The target is an XRE family transcriptional regulator from Conexibacter.

Target sequence: MAEPLHRERRALAIAVRELRARRALKQEEVGEAAGLGRNYLTTLESGRTNPSFDALVRIASGLGVPLSELTRIYEERLDD

Starting antibody Fv, with its heavy chain (HC) and light chain (LC) each numbered sequentially: VH: QVQLVQSGAEVKKPGSSVKVSCKASGYTSTNYTISWVRQAPGQGLEYLGIINMKSDDTNYNEKFKGRVTITADKSTSTAYMELSSLRSEDTAVYYCARDELISYNNYINLEVWGQGTMVTVSS VL: DVVMTQSPLSLPVTLGQPASISCRSSQSLVDGEGISILYWFQQRPGQSPRRLIYKASNRASGVPDRFSGSGSGTDFTLKISRVEAEDVGVYYCMQSLEFPPTFGQGTKLEIK

The predicted pose of the binder on its target:
């Protein structure tokens, strides 16, 4: 059985890291702004978390982008 | 009435380093970023990197990675850009530019610019 | 890095006449909401750049309404409806969708 969603989790981690890095934001700052706690992005950016839809919406808001921009970058990094 | 005031012109020898300062004044918010951009004589603009003045986190243009270091002194609201191993091609005006951090705006806008610092690299 | 290409590189204009500057990107600048993350800057002689247009078509605060931006995707235009003497300088487009932000080569506007 193929490992489910490992490529996808890595692509999401990369997308979140890149969006956060645009303005040199700390993981803790984004997690707090998103209402998800200080350590949430650390775990997500390591590729170990499958966030809920609500969490994705909150992460995009904390990053200062619409969810559509987060998912656009995610899809581009899937092809990498 | 936000202003960015940069340090004065520098003349440097190849192989040395330069450190340019950028002091923010007239600012009512403490949550902002400083970007660095340079312009060689008669040339266009080239982005170097960014620092978050609250957290000291940075992101650099890969072209300059290993030679550029951006730091901050929050007590004086001053950012610094240091470029090492200088070459004649590094002769340029170096600008700082500021963006206010707002949670709903993730893009680098370069809203306010310093006056520029001329760095001349010659033997 | 995203390559930004401007044309013309030199633009002599008669006072009071319109001017148009083109900017093309090597890849789409459209974000997930369909907004193009493209900026225009003006640099007057001896001065720092100043932002004129953000997100392709929005004038920055204090910018006269004779300046307008248009376009989307990969092709963008800055227009000056009636050129004034104070408009002399170099105009740059910049993309900020992908890090690092990258600039066009510049278009030098002169009064002929």
């Amino acid at each position: 059985m193929a490992e489910p969603l490992h490529r996808e989790r890595r692509a999401l981690a990369i997308a979140v890291r890149e969006l956060r890095a645009r303005r040199a934001l700390k993981q803790e700052e984004v997690g707090e702004a998103a209402g998800l706690g200080r350590n949430y992005l650390t775990t997500l950016e390591s590729g170990r978390t499958n966030p809920s839809f609500d969490a994705l919406v909150r992460i995009a808001s904390g990053l200062g982008v619409p969810l559509s921009e987060l998912t656009r970058i995610y899809e581009e990094r899937l092809d990498d | 009435q936000v202003q960015l005031v940069q340090s004065g012109a520098e003349v440097k020898k190849p192989g040395s380093s330069v450190k340019v300062s950028c002091k923010a004044s007239g600012y009512t918010s403490t949550n902002y970023t400083i970007s660095w951009v340079r312009q060689a004589p008669g040339q266009g603009l080239e982005y170097l990197g960014i620092i978050n003045m609250k957290s000291d986190d940075t992101n650099y243009n890969e072209k300059f990675k290993g030679r550029v270091t951006i730091t901050a002194d929050k007590s004086t609201s001053t950012a610094y850009m240091e470029l090492s191993s200088l070459r004649s091609e590094d002769t340029a005006v170096y600008y700082c530019a500021r963006d206010e951090l707002i949670s709903y705006n993730n893009y680098i806008n370069l809203e306010v610019w310093g006056q520029g610092t001329m760095v001349t690299v010659s033997s | 890095d995203v390559v930004m290409t401007q044309s013309p590189l030199s633009l002599p204009v008669t006072l009071g006449q319109p001017a148009s500057i083109s900017c093309r990107s090597s890849q789409s600048l459209v974000d997930g909401e369909g907004i193009s993350i493209l900026y225009w800057f003006q640099q007057r002689p001896g001065q720092s750049p100043r932002r004129l247009i953000y997100k392709a078509s929005n004038r920055a605060s204090g910018v006269p309404d004779r300046f307008s931006g248009s376009g989307s995707g990969t092709d963008f235009t800055l227009k000056i409806s009636r050129v004034e003497a104070e408009d002399v300088g170099v105009y740059y487009c910049m993309q900020s969708l992908e890090f690092p932000p990258t600039f066009g080569q510049g278009t030098k506007l002169e009064i002929k």

All structures and outcomes described here are predicted by a model, and none is measured in an experiment.

What happens with HC I51L, HC S55R, HC N105D and LC E33H together? HC I51 has no consistent partner, HC S55 rests against target K26, the HC N105 backbone hydrogen-bonds to target R23, and LC E33 lies against target P66.

Prediction: The variant ranks worse, so the starting sequence remains the working design. No reliable pose emerges, leaving no new contacts to show which swap is responsible.

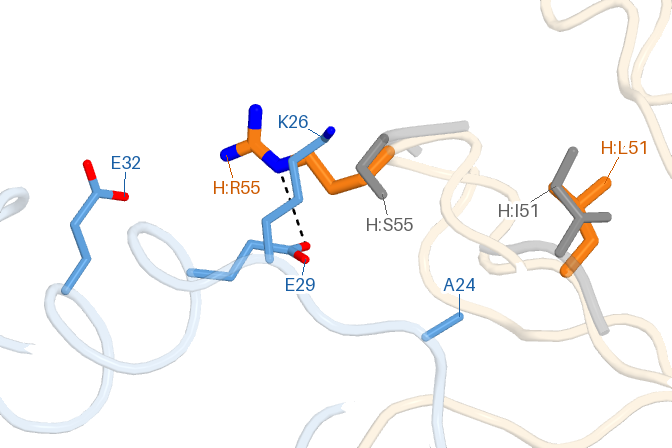
HC S55R and HC I51L near target A24, K26 and E29, with old side chains in gray, new ones in orange and target residues in blue. Dashes in these pictures mark polar contacts in a single prediction; some don't hold up in repeat predictions, and the text doesn't count them.

How do HC I50F, K54D, D57P and Y107L fare? HC I50 grazes target R22 to A24, and HC K54 grazes target E29. HC D57 sits against target A24 and K26, and HC Y107 against target R22.

Prediction: Predicted binding is weaker, and the swaps are dropped. The binder's placement is uncertain. Proline may constrain CDR-H2, or phenylalanine may crowd it, but neither is tested alone.

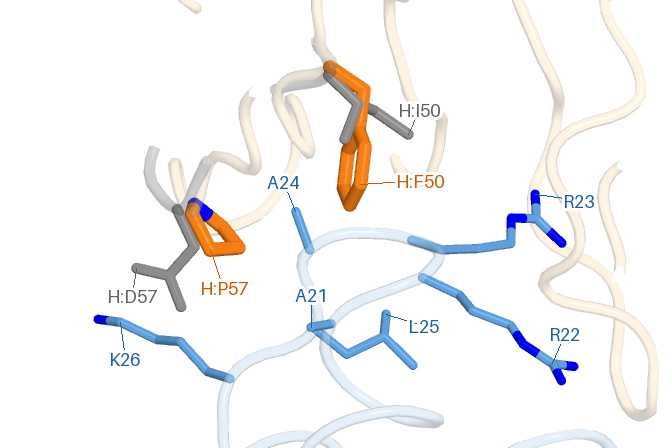
HC D57P and HC I50F, overlaid on the earlier pose beside target A21 to K26.

What about HC S55D, E100T, Y104N and Y107W? HC S55 and HC Y107 lean on target K26 and R22, respectively, while HC E100 and HC Y104 only brush target R23 and G64.

Prediction: This is a poorer predicted binder, with no dependable pose, and it is set aside. An aspartate near target K26 might seem complementary, but any such attraction fails to carry this combination.

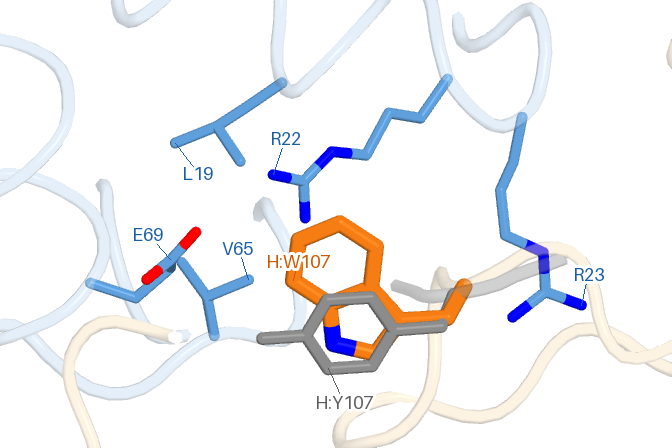
HC Y107W, overlaid on the earlier pose near target R22, R23 and V65.

What follows from pairing HC N52H with LC E33S? HC N52, in CDR-H2, lies against target A24 and hydrogen-bonds to its backbone. LC E33, in CDR-L1, contacts target P66.

Prediction: The pair is predicted to be damaging and is not kept. The model finds no clear binding mode. A histidine ring may be unable to reproduce the backbone bond of the compact amide, though the light-chain swap could also contribute.

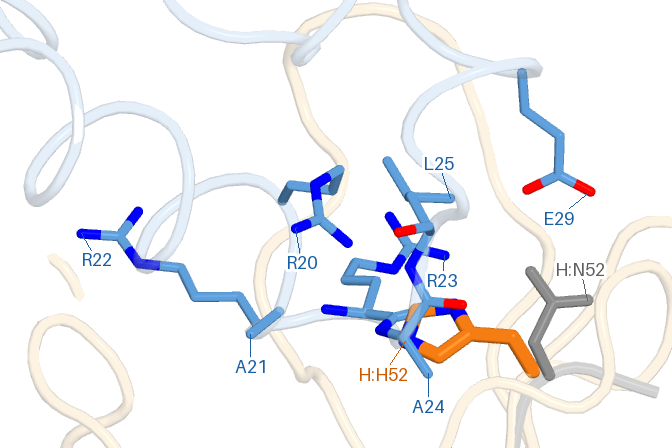
HC N52H, overlaid on the earlier pose near target R23, A24 and L25.

How does the design respond to HC S55N, E100P, S103P and Y107F? HC S55 meets target K26. In CDR-H3, HC E100 skims target R23, HC S103 shares a backbone hydrogen bond with target G64, and HC Y107 rests on target R22.

Prediction: It ranks worse, and the working design stands. Without a trustworthy pose, the contacts cannot explain the loss.

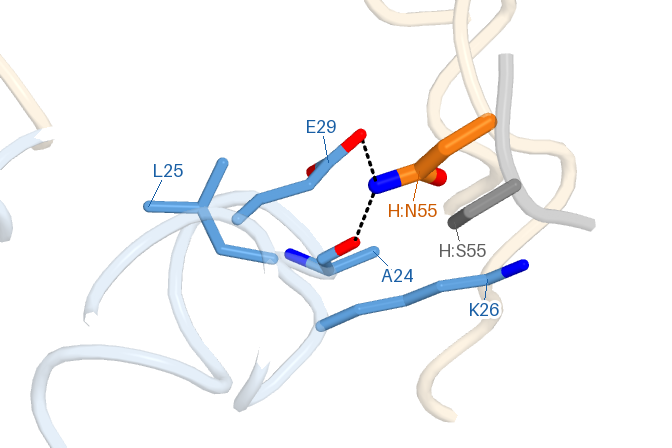
HC S55N beside target A24, K26 and E29.

What if HC S103T accompanies LC G32Y? Both original residues hydrogen-bond through their backbones, HC S103 to target G64 and LC G32 to target S68 and E69.

Prediction: The modelled interface deteriorates, no firm pose remains, and both swaps are discarded. Glycine lets CDR-L1 approach the target helix closely, so a tyrosine ring may be too large here.

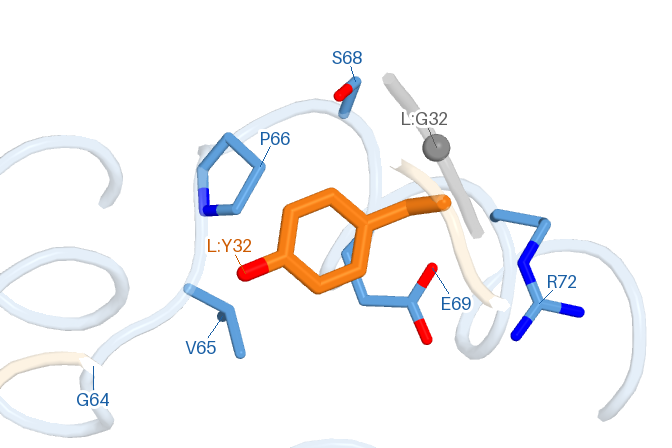
LC G32Y near target P66, S68, E69 and R72.

Where do HC E100Y, HC N105S, LC G32K and LC L97Q lead? HC E100 brushes target R23, to which the HC N105 backbone bonds. LC G32 bonds to target S68 and E69, while LC L97 lies against target R72 and bonds through its backbone to target R22.

Prediction: They give a poorer predicted binder of uncertain placement, which is dropped. The long lysine or the loss of leucine's nonpolar surface could be at fault, but this step cannot separate the swaps.

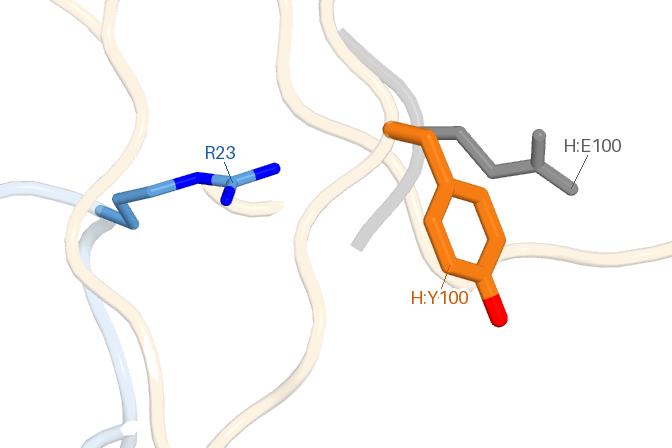
HC E100Y, overlaid on the earlier pose beside target R23.

What is the effect of HC I108L with LC G32S? HC I108 makes only glancing contact with target R22, and the LC G32 backbone bonds to target S68 and E69.

Prediction: Predicted binding weakens, so the pair is not adopted. Both changes are chemically modest, and there is no reliable structure to show whether one of them or their combination is the cause.

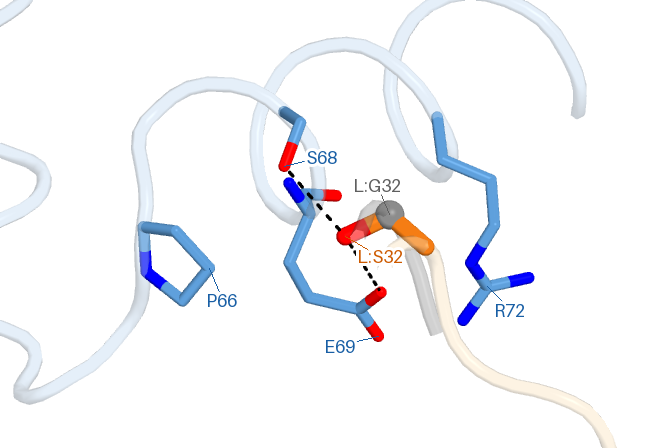
LC G32S near target S68, E69 and R72.

What happens when HC E100P, S103P and Y107F come with HC N105D? HC E100 skims target R23, the backbones of HC S103 and HC N105 bond to target G64 and R23, respectively, and HC Y107 rests on target R22.

Prediction: The set is predicted to be tolerated, ranking about the same, and the working design is unchanged. The backbones of HC P100, D105 and F107 bond to target R23, and HC F107 still covers target R22. HC P103 loses its contact, but HC Y104 and D105 take up backbone bonds with target G64. HC Y104 also meets target V65, while HC L101 leaves target L25.

CDR-H3 seems to trade one set of contacts for a comparable one. The earlier set with these prolines had HC S55N in place of HC N105D, so either difference could account for the contrast.

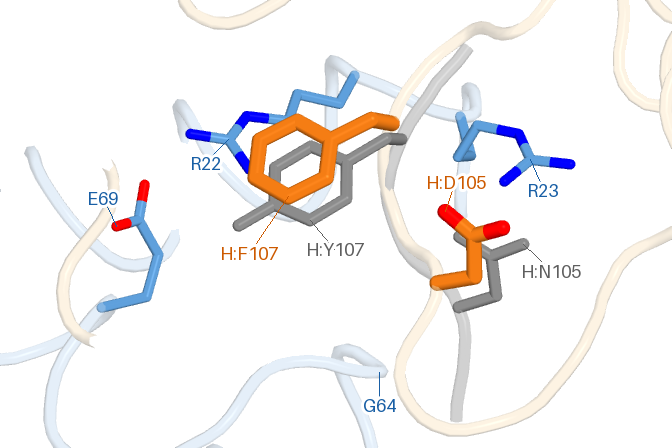
HC Y107F and HC N105D with target R22, R23 and G64.

How do HC S103G and LC L97F perform? HC S103 pairs its backbone with that of target G64. LC L97, in CDR-L3, lies against target R72 and bonds through its backbone to target R22.

Prediction: The variant ranks worse, lacks a convincing pose and is left behind. Glycine may loosen CDR-H3, or the phenyl ring may fit poorly beside the target's arginines.

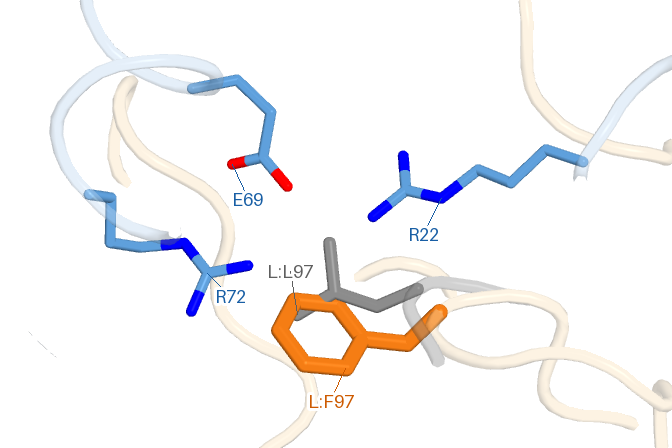
LC L97F near target R22, E69 and R72.

What comes of HC D56G with LC E98Y? HC D56 has no lasting target contact. LC E98 forms a salt bridge with target R77 and also sits near the like charges of target E18 and E76.

Prediction: Predicted binding is far stronger, and this becomes the working design. LC Y98 hydrogen-bonds to target R72 and E76 and lies against the latter. HC G56 still has no steady partner, while the HC Y107 backbone gains a bond to target R23.

A neutral tyrosine plausibly relieves repulsion while adding packing and hydrogen bonds, outweighing the lost salt bridge. The contacts point toward the light-chain swap, but HC D56G also removes a negative charge and may contribute.

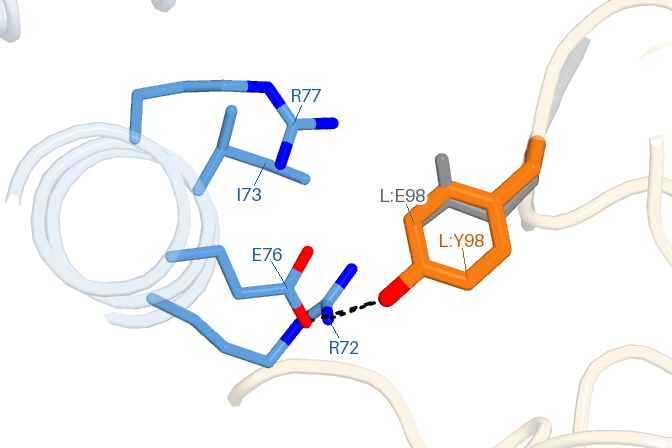
LC E98Y with target R72, E76 and R77.

What do HC Y107H and LC L97D do to this working design? HC Y107 rests on target R22 and bonds through its backbone to target R23. LC L97 engages target R22 and R72.

Prediction: The modelled interface deteriorates sharply, with no settled pose, and neither swap stays. Arginine offers a flat face and a hydrocarbon stem as well as a charge, so tyrosine and leucine may supply packing that smaller polar residues cannot.

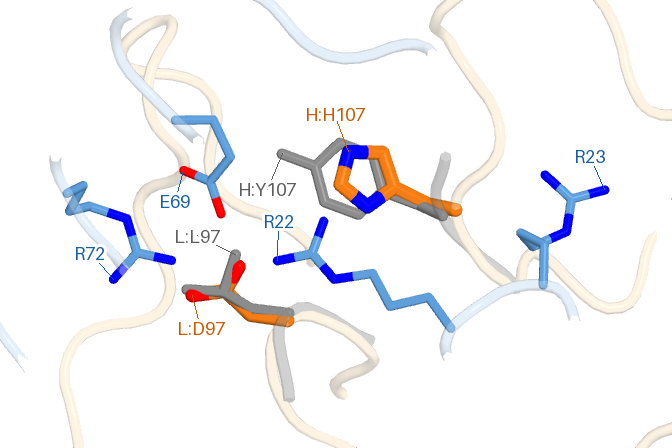
HC Y107H and LC L97D, overlaid on the earlier pose near target R22, R23 and R72.

How about HC T33A, HC N106V, LC L97D and LC Y98D? HC T33 touches target R23. HC N106 bonds to the backbones of target L19 and L63 and nestles against target R22 and V65. LC L97 engages target R22 and R72, and LC Y98 bonds to target R72 and E76.

Prediction: This step ranks far worse and is discarded. No pose is dependable, but valine cannot make asparagine's side-chain bonds, and LC D98 probably restores repulsion near target E76.

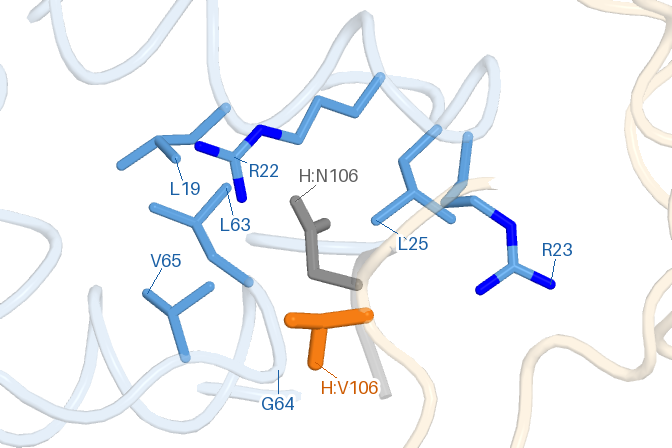
HC N106V, overlaid on the earlier pose among target L19, R22, L63 and V65.

What results from HC M53L, HC D57G, LC G32S and LC E33Q? HC M53 has no regular partner, and HC D57 sits against target A24 and K26. The LC G32 backbone bonds to target S68 and E69, and LC E33 contacts target P66.

Prediction: The result is a far better predicted binder and becomes the working design. LC S32 hydrogen-bonds to target S68 and E69 and fits against them and target R72. HC G57 and LC Q33 only graze the former partners, and HC L53 stays unengaged.

CDR-H2 also shifts its contacts. HC I50 moves from target R23 to A24, HC N52 switches its bond from the backbone of target A24 to that of R23, HC S55 gains a backbone bond to target K26, and HC N59 loses its bond to target A21.

Serine's small hydroxyl appears to suit the helix surface. Yet the same swap ranks worse alongside HC I108L in the starting design, so its value may depend on context, or the gain may come from the other swaps.

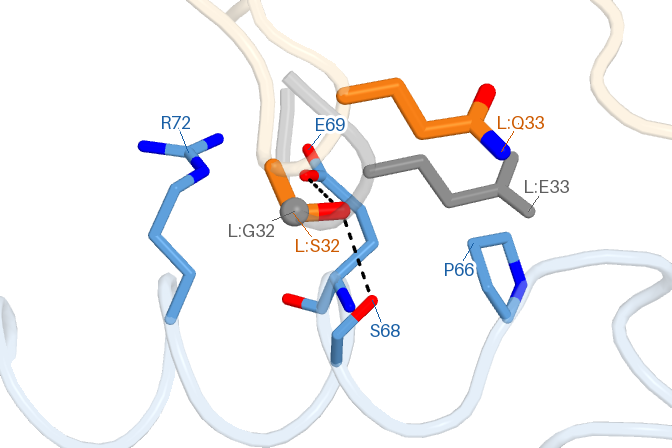
LC G32S and LC E33Q with target P66, S68, E69 and R72.

How do HC I50E and HC N106Q play out? HC I50 now rests against target A24, and HC N106 against target R23.

Prediction: They are predicted to be highly damaging and are dropped. The pose is unresolved. Burying a charge beside alanine could be costly, and the longer glutamine may not fit where asparagine does.

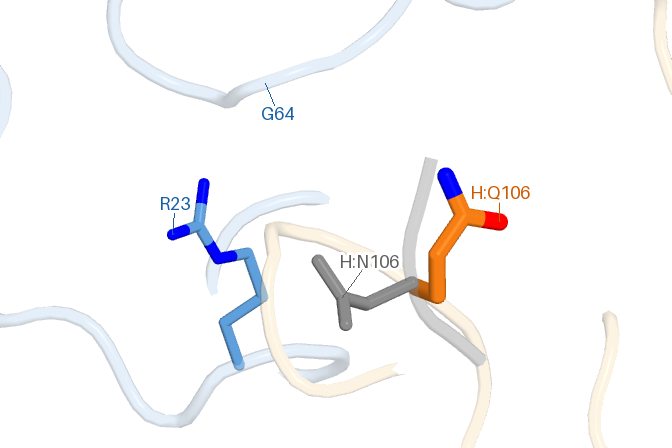
HC N106Q, overlaid on the earlier pose near target R23 and G64.

What if HC N52M joins LC D31Y, L97F and Y98D? HC N52 bonds to the target R23 backbone and touches target A24, while LC D31 skims target E69 and R72. LC L97 engages target R22 and R72, and LC Y98 bonds to target R72 and E76.

Prediction: Predicted binding is far weaker, with no credible pose, and the working design holds. Likely contributors are the lost amide bond in CDR-H2 and an acid again facing target E76.

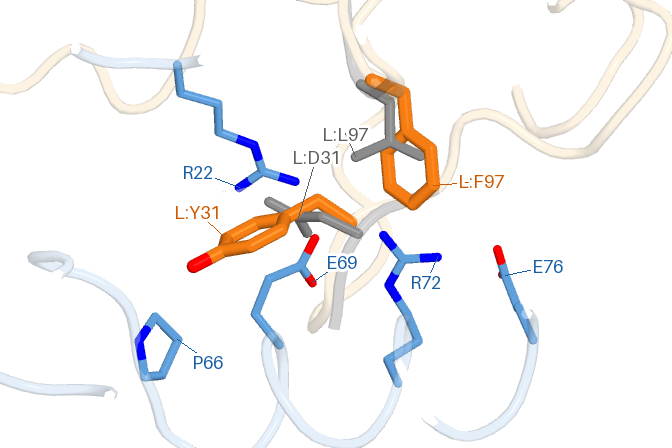
LC D31Y and LC L97F, overlaid on the earlier pose near target R22, E69 and R72.

What changes with HC N59R and HC L101I? HC N59 lies against target A21, and HC L101 against target R23.

Prediction: The variant ranks about the same and is not carried forward. HC R59 keeps the contact with target A21 and reaches target R17, bonding to its backbone. HC I101 still meets target R23, which gains a bond from the HC S103 backbone. The added contacts bring no clear gain, perhaps because ordering a long arginine has its own cost.

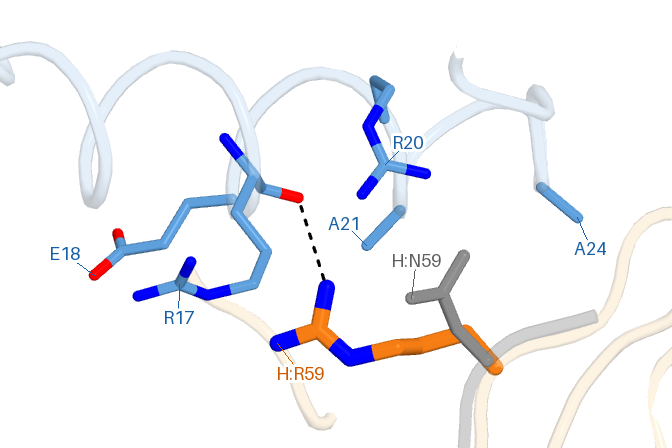
HC N59R near target R17, E18 and A21.

The best design carries HC M53L, D56G and D57G with LC G32S, E33Q and E98Y. It ranks far better than the start, and its interface is confidently modelled.

Final sequence: VH: QVQLVQSGAEVKKPGSSVKVSCKASGYTSTNYTISWVRQAPGQGLEYLGIINLKSGGTNYNEKFKGRVTITADKSTSTAYMELSSLRSEDTAVYYCARDELISYNNYINLEVWGQGTMVTVSS VL: DVVMTQSPLSLPVTLGQPASISCRSSQSLVDSQGISILYWFQQRPGQSPRRLIYKASNRASGVPDRFSGSGSGTDFTLKISRVEAEDVGVYYCMQSLYFPPTFGQGTKLEIK

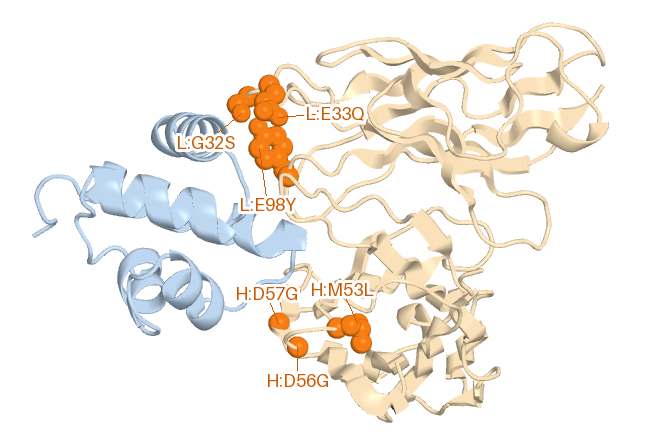
The whole final complex, with the target in pale blue, the binder in pale orange and side chains that differ from the start as orange spheres.

Against the target helix spanning S68 to E76, the predictions favor neutral light-chain residues: a small hydrogen-bonding serine at LC 32, a leucine at LC 97 beside target R72, and a tyrosine at LC 98 bonding to target R72 and E76. Both gains also replace a CDR-H2 aspartate with glycine, so no single swap can take the credit.

Around target A21 to K26, they favor nonpolar side chains at HC 50 and HC 101, compact amides at HC 52 and HC 106, and tyrosine at HC 107 against target R22, where phenylalanine is tolerated in one combination. HC S55 bonds to target K26 and E29, while HC N59 and LC F99 cover target A21. The target loop from G64 to P66 is held by the aromatic HC Y104 and the HC N105 backbone.

Judging from combined swaps, the predictions disfavor acids at LC 97, LC 98 and HC 50, large residues at LC 32, phenylalanine at LC 97, and replacements for HC N52, S55 or N106. Although this site is rich in arginine, they favor close packing and neutral hydrogen bonds over added negative charge.